# Redesigning an antibody Fv against a HIRAN domain-containing protein

The target is a HIRAN domain-containing protein from Parafrankia.

Target sequence: MGRRWPTNAAGQTYGSLSDVDEAGDEPDLYLAQATNGRTGYLNRAECEAATGGTVSTLEEAAAWNRRLADLAAAGETISVPVYAEDGRTVVGRFEFANPAQGRVRPRPQRPPRSE

Starting heavy chain (HC) and light chain (LC) variable domains, each numbered sequentially: VH: QVQLQQSDAELVKPGASVKISCKASGYTFTSFAIHWAKQKPEQGLEWIGYIFPRYLMIKYNEKFKGKATLTADKSSSTAYMQLNSLTSEDSAVYFCKRDGRDHWGQGTTLTVSS VL: DIQMTQSPASLSVSVGETVTITCRASENIDNGLAWYQQKQGKSPQLLVYAASNLADGVPSRFSGSGSGTQYSLKINSLQSEDFGSYYCQHNSNFPFTFGGGTRLEIK

Structure prediction before any mutation:
């Protein structure tokens, strides 16, 4: 049978991707470690939005690709909050790889970001 | 049927890099994370990290940051692990593993000749 | 990092005996623990997930138990195909460390 996830007070399921049994059984919140070293959870819907999973038309795809290129050119990352188990208290941020990163000429980088 | 096919054994010189592949079939590649593990002949298993192809979400064991680089190619349903600056301590069998119903690759033996 | 102390490191037993292998975590892992079996020259195979749930196709003579920091894998009425190495691994927090392993040998 499918995976039973623990649930927080807001009714969101949470857990590790290492415990997913079947496609579509993912929890609402994914275990992650923030750039500041703290452990918490990523919101699945926010990950979808941050990585273009909600893009459905050619116009949206073009706008999305421009956004990725602009971020890469500016030396900015794609990031989302990392939450505590309650799904609302922010404990840090998580950064995603930007597929446009290798297609844009590098600019002078800012010093590495502290948390 | 779910299958993870890893690339062939490698014999490499110290200081080189190697890229081990893990080709997935029999399931939706973007629905499950791929983990990597190291096993030396006389030692147990070490977790290296994972990649979730849907978002290219990556987490490394800090011990392997800088040593290992995880990538995935959605179009070929293949996960990769590159190992850099190889030394004899990197000689091991490396496994990929899919989350969920526990599917492992067959392992890739890496030998770094000193 | 959460340390996983697995014991015994090796065990020599006969077919038909009952075996218990233990893992102790250095901090609470909240049942986020898996047990794997590995035959020589082969990939590991999942036996138990979330401390007590048997993976599909695993014989009922295997069982997992425990909570907090203390976990056990029990093999009742050991069979000849059960010899090999056993590992625990937690997934409570990063990194997902393995126990040191238990080699289960005949006699």
């Amino acid at each position: 049978m499918g995976r039973r996830w623990p649930t927080n007070a807001a009714g969101q399921t949470y857990g590790s991707l290492s415990d997913v049994d079947e496609a579509g059984d993912e929890p609402d919140l994914y275990l992650a470690q923030a750039t500041n070293g703290r452990t918490g959870y990523l919101n699945r819907a926010e990950c979808e939005a941050a990585t273009g999973g909600t893009v459905s038309t050619l116009e949206e795809a073009a706008a999305w690709n421009r956004r990725l290129a602009d971020l890469a050119a500016a030396g900015e990352t794609i990031s989302v909050p990392v939450y505590a188990e309650d799904g609302r208290t922010v404990v840090g941020r998580f950064e995603f790889a930007n597929p446009a990163q290798g297609r844009v000429r590098p600019r002078p980088q800012r010093p590495p970001r502290s948390e | 049927q779910v299958q993870l096919q890893q690339s062939d054994a490698e014999l490499v010189k110290p200081g080189a890099s190697v890229k081990i592949s893990c080709k997935a079939s029999g399931y939706t590649f973007t629905s499950f994370a791929i983990h990597w593990a190291k096993q030396k002949p006389e030692q147990g298993l070490e977790w290296i990290g994972y990649i979730f192809p849907r978002y290219l979400m990556i987490k490394y064991n800090e011990k392997f940051k800088g040593k290992a680089t995880l990538t995935a190619d959605k179009s070929s349903s293949t996960a990769y692990m590159q190992l850099n600056s190889l030394t004899s301590e990197d000689s091991a069998v490396y496994f990929c593993k899919r989350d969920g119903r526990d599917h492992w690759g067959q392992g890739t033996t890496l030998t770094v000749s000193s | 990092d959460i340390q996983m102390t697995q014991s015994p490191a090796s065990l020599s037993v006969s077919v038909g005996e009952t075996v218990t292998i233990t893992c102790r975590a250095s901090e609470n892992i909240d049942n986020g623990l898996a047990w794997y079996q590995q035959k020589q020259g082969k990939s590991p195979q999942l036996l138990v997930y979330a401390a007590s749930n048997l993976a599909d196709g695993v014989p009922s003579r295997f069982s997992g138990s425990g909570s907090g920091t203390q976990y056990s894998l029990k093999i009742n009425s050991l069979q000849s195909e059960d010899f090999g190495s056993y590992y625990c691994q937690h997934n409570s927090n990063f990194p997902f460390t393995f126990g040191g392993g238990t080699r289960l040998e005949i006699k």

Every structure and every effect on binding described here comes from computation, and none has been measured in an experiment.

## 1. LC N91L

Is LC N91L likely to make the binder stickier toward the target? No, it is likely less sticky than the starting design.

LC N91, in CDR-L3, hydrogen-bonds to target S18 and D19. Leucine is similar in size but cannot make those bonds, and the variant has no reliable modelled placement on the target. This spot probably needs a polar partner, so the starting sequence remains the working design.

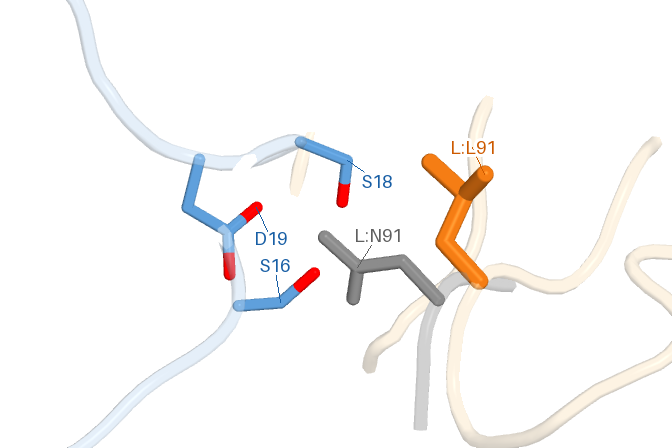
LC N91L beside target S16, S18 and D19, with the old side chain in gray, the new one in orange and target residues in blue. Throughout, dashed lines are the polar contacts of just the one model drawn; only those that persist from model to model count as bonds in the text.

## 2. HC F32L and LC Y49E

Where does a variant with HC F32L and LC Y49E stand relative to the working design? It falls behind in predicted binding.

HC F32, in CDR-H1, lies against the target loop from V20 to A23, while LC Y49, in the framework, grazes target R3 and D21. With both swaps, the complex cannot be modelled with confidence. The smaller leucine could cover less of the loop, or the glutamate could repel D21, but this variant cannot separate the two. Neither is kept.

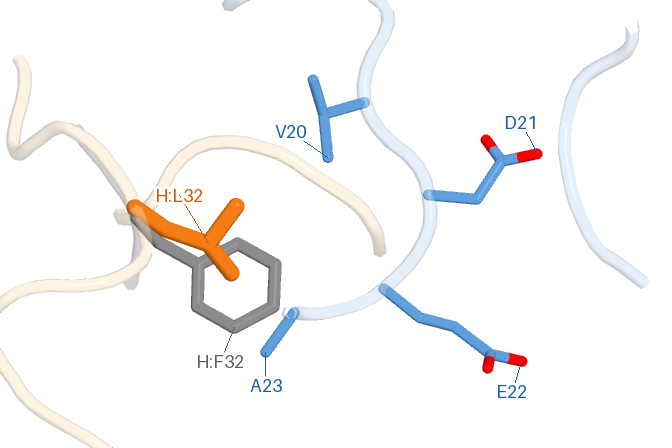
HC F32L with target V20, D21, E22 and A23.

## 3. HC Y55W, HC K59T and LC F94Y

Is the variant with HC Y55W, HC K59T and LC F94Y a poorer binder than the working design? No, it is predicted to be a far better one.

At HC 55, in CDR-H2, tryptophan keeps the tyrosine's packing against target Y30, C47, E48, T51 and F96, still hydrogen-bonds to E48, and also reaches R44. The shorter HC T59 gives up the lysine's hydrogen bond to target Q33. LC Y94, in CDR-L3, stays against target L31 and A32 but lets go of Q33.

Elsewhere, HC R98 gains a salt bridge to target E22 and LC N91 settles against S18, while HC F32 leaves A23. No single swap can take the credit, and all three enter the working design.

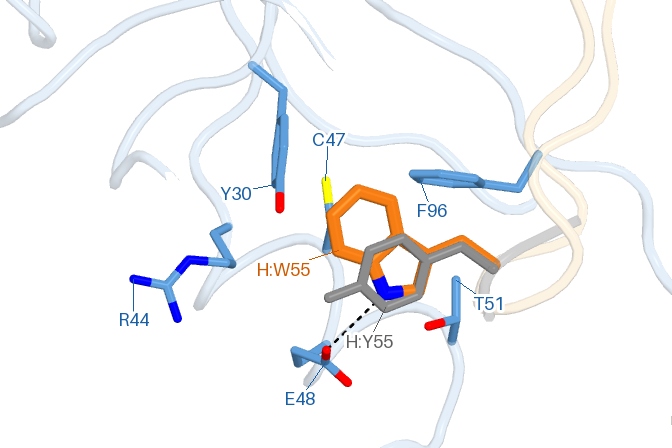
HC Y55W with target Y30, R44, C47, E48, T51 and F96.

## 4. HC L56Y

Does HC L56Y make the binder hold the target better? No, predicted binding stays about the same.

HC L56, in CDR-H2, only brushes target F96 and A97. The tyrosine packs against A97 and forms a backbone-to-backbone hydrogen bond with it, and HC I58 also moves against A97. Such a bond needs no particular side chain, and the added contacts bring no clear gain. Leucine stays.

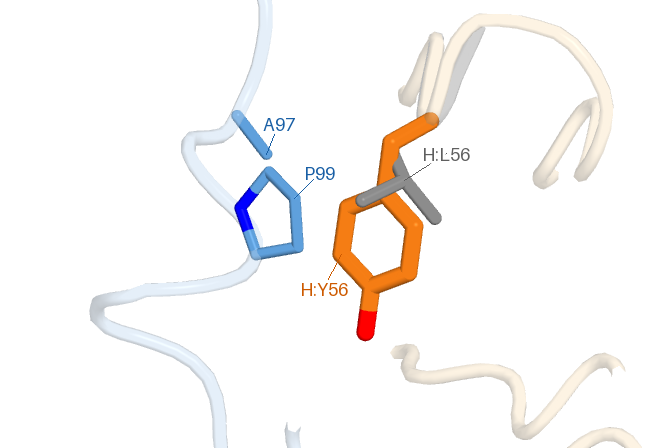
HC L56Y with target A97 and P99.

## 5. LC N93Y

Would LC N93Y make this binder worse or better at binding the target? Worse, according to the prediction.

LC N93, in CDR-L3, both touches and hydrogen-bonds to target T39. Tyrosine keeps only the packing, and nearby LC N91 loses its hydrogen bond and packing with target S18. The bulky ring may shift the loop enough to disturb that neighbor. The swap is dropped.

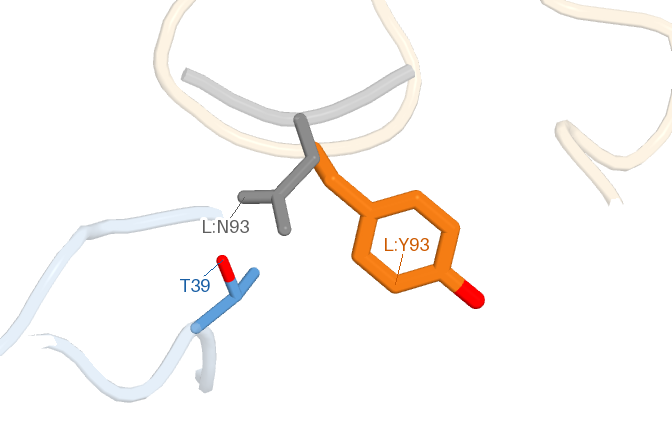
LC N93Y with target T39.

## 6. HC F32L

Is HC F32L on its own likely to make the binder stickier? No, binding is likely about unchanged.

In the working design, HC F32 rests on target V20 and D21. Leucine keeps the hydrophobic contact with V20 and loses D21, while HC R98 gains packing against target E22. The ring seems dispensable here. That casts suspicion on LC Y49E in variant 2, although the background has changed since then. Phenylalanine stays.

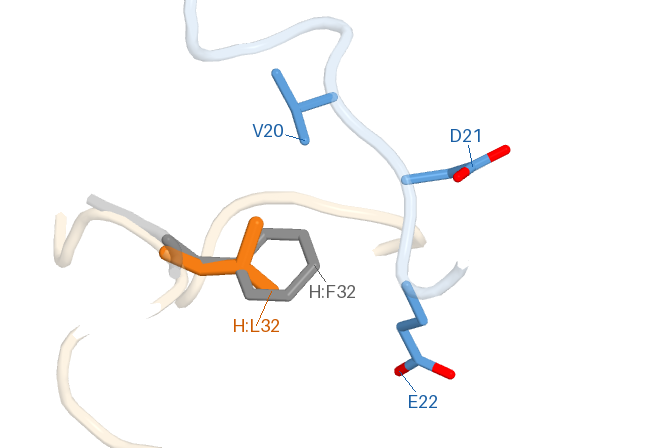
HC F32L with target V20, D21 and E22.

## 7. HC L56N, HC T59R and LC F96Q

How does a variant with HC L56N, HC T59R and LC F96Q compare with the working design? It is predicted to trail in binding.

HC N56 makes only glancing contact with target A97. HC R59 reaches target Q33 and restores a hydrogen bond there, and LC Q96, in CDR-L3, bonds to target S18, which the phenylalanine only skimmed. HC D99 also bonds to S18, and HC S31 and F32 meet target A23.

In exchange, LC N91 loses its bond to S18, LC Y94 leaves target L31, and the salt bridge from HC R98 to target E22 breaks. The new hydrogen bonds may simply displace more useful contacts, though the responsible swap is unknown. None is kept.

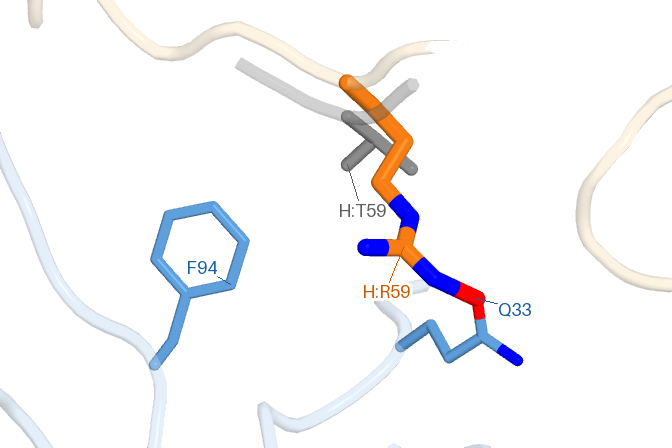
HC T59R with target Q33 and F94.

## 8. HC R54Y

Is the HC R54Y variant a poorer binder than the working design? Yes, it is expected to be poorer.

HC R54, in CDR-H2, forms salt bridges with target E26 and E48. Tyrosine can lean on E48 but offers no charge to either glutamate. HC W55 also loses its hydrogen bond to E48, HC R98 its bridge to target E22, and LC N91 its packing on target S18. This acidic patch appears to need a positive partner, so arginine stays.

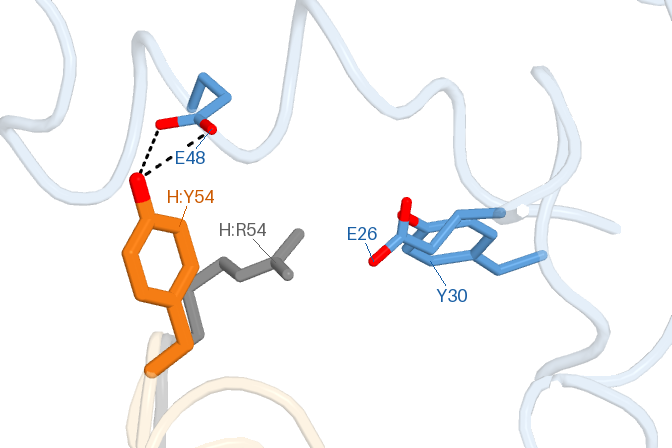
HC R54Y with target E26, Y30 and E48.

## 9. HC Y50F

Does HC Y50F help the binder grip the target? Yes, predicted binding goes up.

HC Y50, in CDR-H2, hardly reaches target L17, whereas phenylalanine packs against it. Removing the hydroxyl plausibly lets the ring sit more comfortably beside this nonpolar side chain. HC M57 gains contact with target L42, and HC S31 with A23.

The bridge from HC R98 to target E22 and the packing of LC N91 on S18 both disappear, so neither seems essential. HC F50 joins the working design.

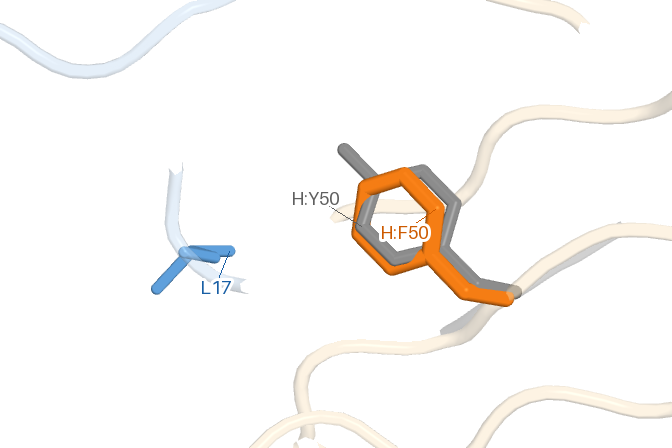
HC Y50F with target L17.

## 10. LC S92F and LC N93K

Would LC S92F together with LC N93K make binding worse or better? The prediction says better.

At LC 92, phenylalanine skims target L31, just as serine did. LC K93 gives up the hydrogen bond to target T39 and only brushes T39 and L31, so direct contacts do not explain the gain. Their neighbors do more, with LC Y94 now packing on target Q33 and LC F96 on L31, which suggests that CDR-L3 seats better.

The T39 bond is evidently expendable, so its loss alone is unlikely to explain variant 5. Both swaps are carried forward, with the credit undivided.

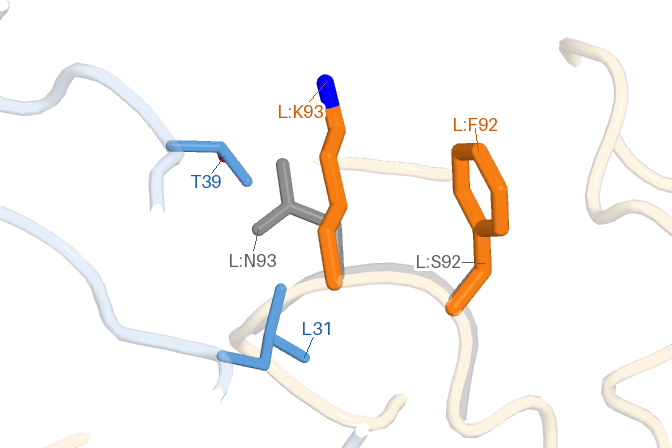
LC N93K and LC S92F with target L31 and T39.

## 11. HC D99E and LC Y94P

Are HC D99E and LC Y94P likely to make the binder stickier? No, it is likely far less sticky.

HC D99, in CDR-H3, sits against target S18, and LC Y94 covers the target strand at L31, A32 and Q33. The variant yields no dependable binding arrangement. Glutamate's extra length may crowd S18, while proline removes a broad ring and constrains the backbone. Either or both could be responsible, and both are discarded.

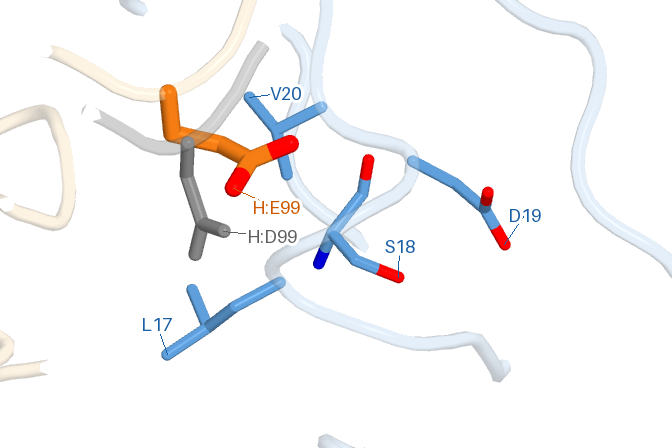
HC D99E with target L17, S18, D19 and V20.

## 12. HC S31I

Where does the HC S31I variant stand against the working design? The two are about level in predicted binding.

HC S31, in CDR-H1, touches target A23. Isoleucine finds no lasting contact with the target, and LC F96 slips off target S18. The A23 contact seems to contribute little, and serine is retained.

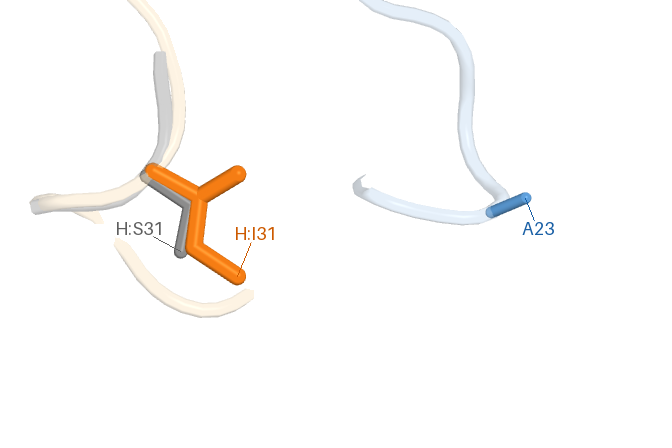
HC S31I with target A23.

## 13. HC A33L, HC F52Y and HC R54K

Is the variant with HC A33L, HC F52Y and HC R54K a poorer binder than the working design? Yes, it is predicted to be far poorer.

HC L33, in CDR-H1, presses on target L17 and S18, where alanine only grazed L17. HC Y52, in CDR-H2, still packs on L17 but brings a hydroxyl. HC K54 keeps the salt bridge to target E48 and loses the one to E26. HC L56, which in the working design now packs on target A97 and P99 and shares a backbone hydrogen bond with A97, loses those contacts.

Crowding around L17 and lysine's shorter reach are both plausible causes, but neither is isolated. All three swaps are dropped.

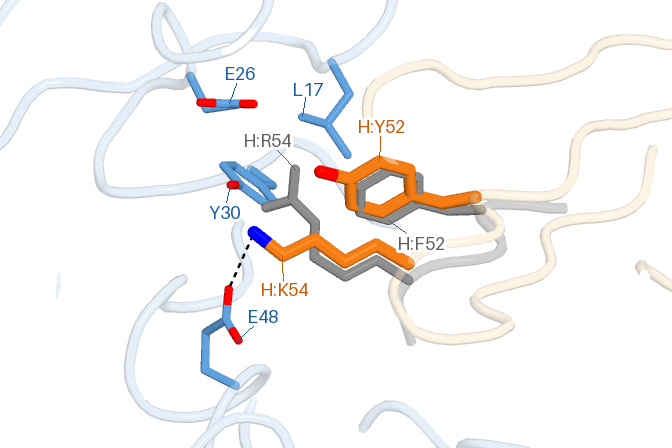
HC R54K and HC F52Y with target L17, E26, Y30 and E48.

## 14. LC F92W

Does LC F92W improve binding to the target? No, computed binding stays about the same.

Both rings at LC 92 make only faint contact with target L31. The larger one apparently finds no extra surface to cover, so phenylalanine remains.

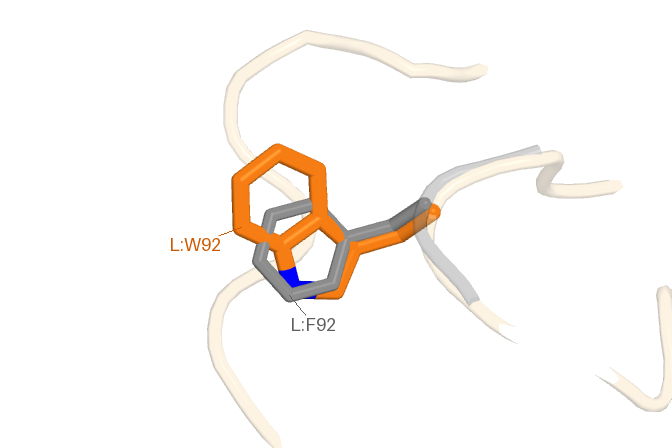
LC F92W, with no target residue close enough to be drawn.

## 15. HC W55Y

Would reverting with HC W55Y make binding worse or better? Neither, as far as the prediction can tell.

Tyrosine loses contact with target R44 but covers the rest of the same patch, and it hydrogen-bonds to E48, which the tryptophan no longer does. HC R54 trades its salt bridge to E48 for a hydrogen bond to target Y30. Either ring seems to serve, which cautions against crediting tryptophan for the large gain in variant 3. The working design keeps HC W55.

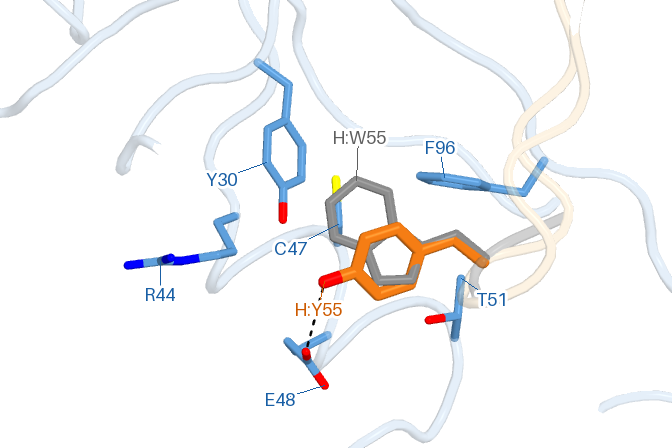
HC W55Y with target Y30, R44, C47, E48, T51 and F96.

## The final design and what the target wants

The best design overall is variant 10, which carries HC Y50F, Y55W and K59T with LC S92F, N93K and F94Y. It is predicted to bind far better than the start, and its interface is modelled with confidence.

Final sequences: VH: QVQLQQSDAELVKPGASVKISCKASGYTFTSFAIHWAKQKPEQGLEWIGFIFPRWLMITYNEKFKGKATLTADKSSSTAYMQLNSLTSEDSAVYFCKRDGRDHWGQGTTLTVSS VL: DIQMTQSPASLSVSVGETVTITCRASENIDNGLAWYQQKQGKSPQLLVYAASNLADGVPSRFSGSGSGTQYSLKINSLQSEDFGSYYCQHNFKYPFTFGGGTRLEIK

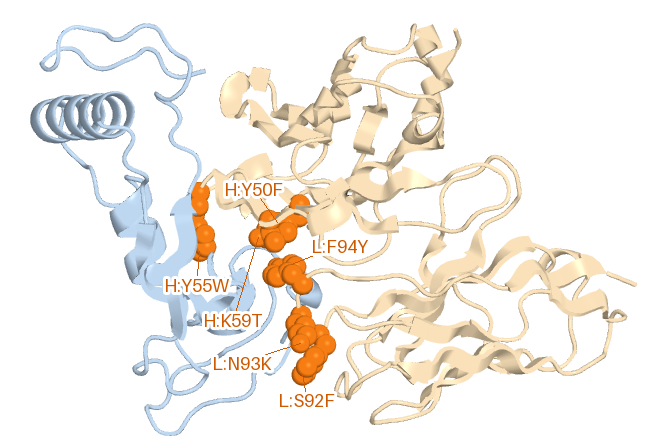
The whole final complex, with the target in pale blue, the binder in pale orange and side chains that differ from the start as orange spheres.

The predictions favor a CDR-H2 that combines charge with nonpolar packing. Arginine at HC 54 serves target E26 and E48, and tryptophan or tyrosine at HC 55 covers the patch around target Y30, C47, T51 and F96. Near target L17, phenylalanine is preferred to tyrosine at HC 50, and HC F52 packs there too. HC M57 lies against target L42, F94 and F96.

Around target S18 and D19, the favored design keeps the small polar LC N91, with HC D99 against S18 and HC R101 forming a salt bridge to nearby D21. Aromatic rings at LC 94 and 96 cover the target strand around L31. HC 31, 32 and 56 and LC 92 tolerate the single swaps tried, without a predicted gain.

The predictions argue against leucine at LC 91, tyrosine at LC 93 and losing the charge at HC 54. Proline at LC 94, glutamate at HC 99 or LC 49, lysine at HC 54 and extra bulk near target L17 are also suspect, though each was tried only alongside other swaps. Added contacts are not enough in themselves, and what the predictions favor are swaps that leave the neighboring anchors well seated.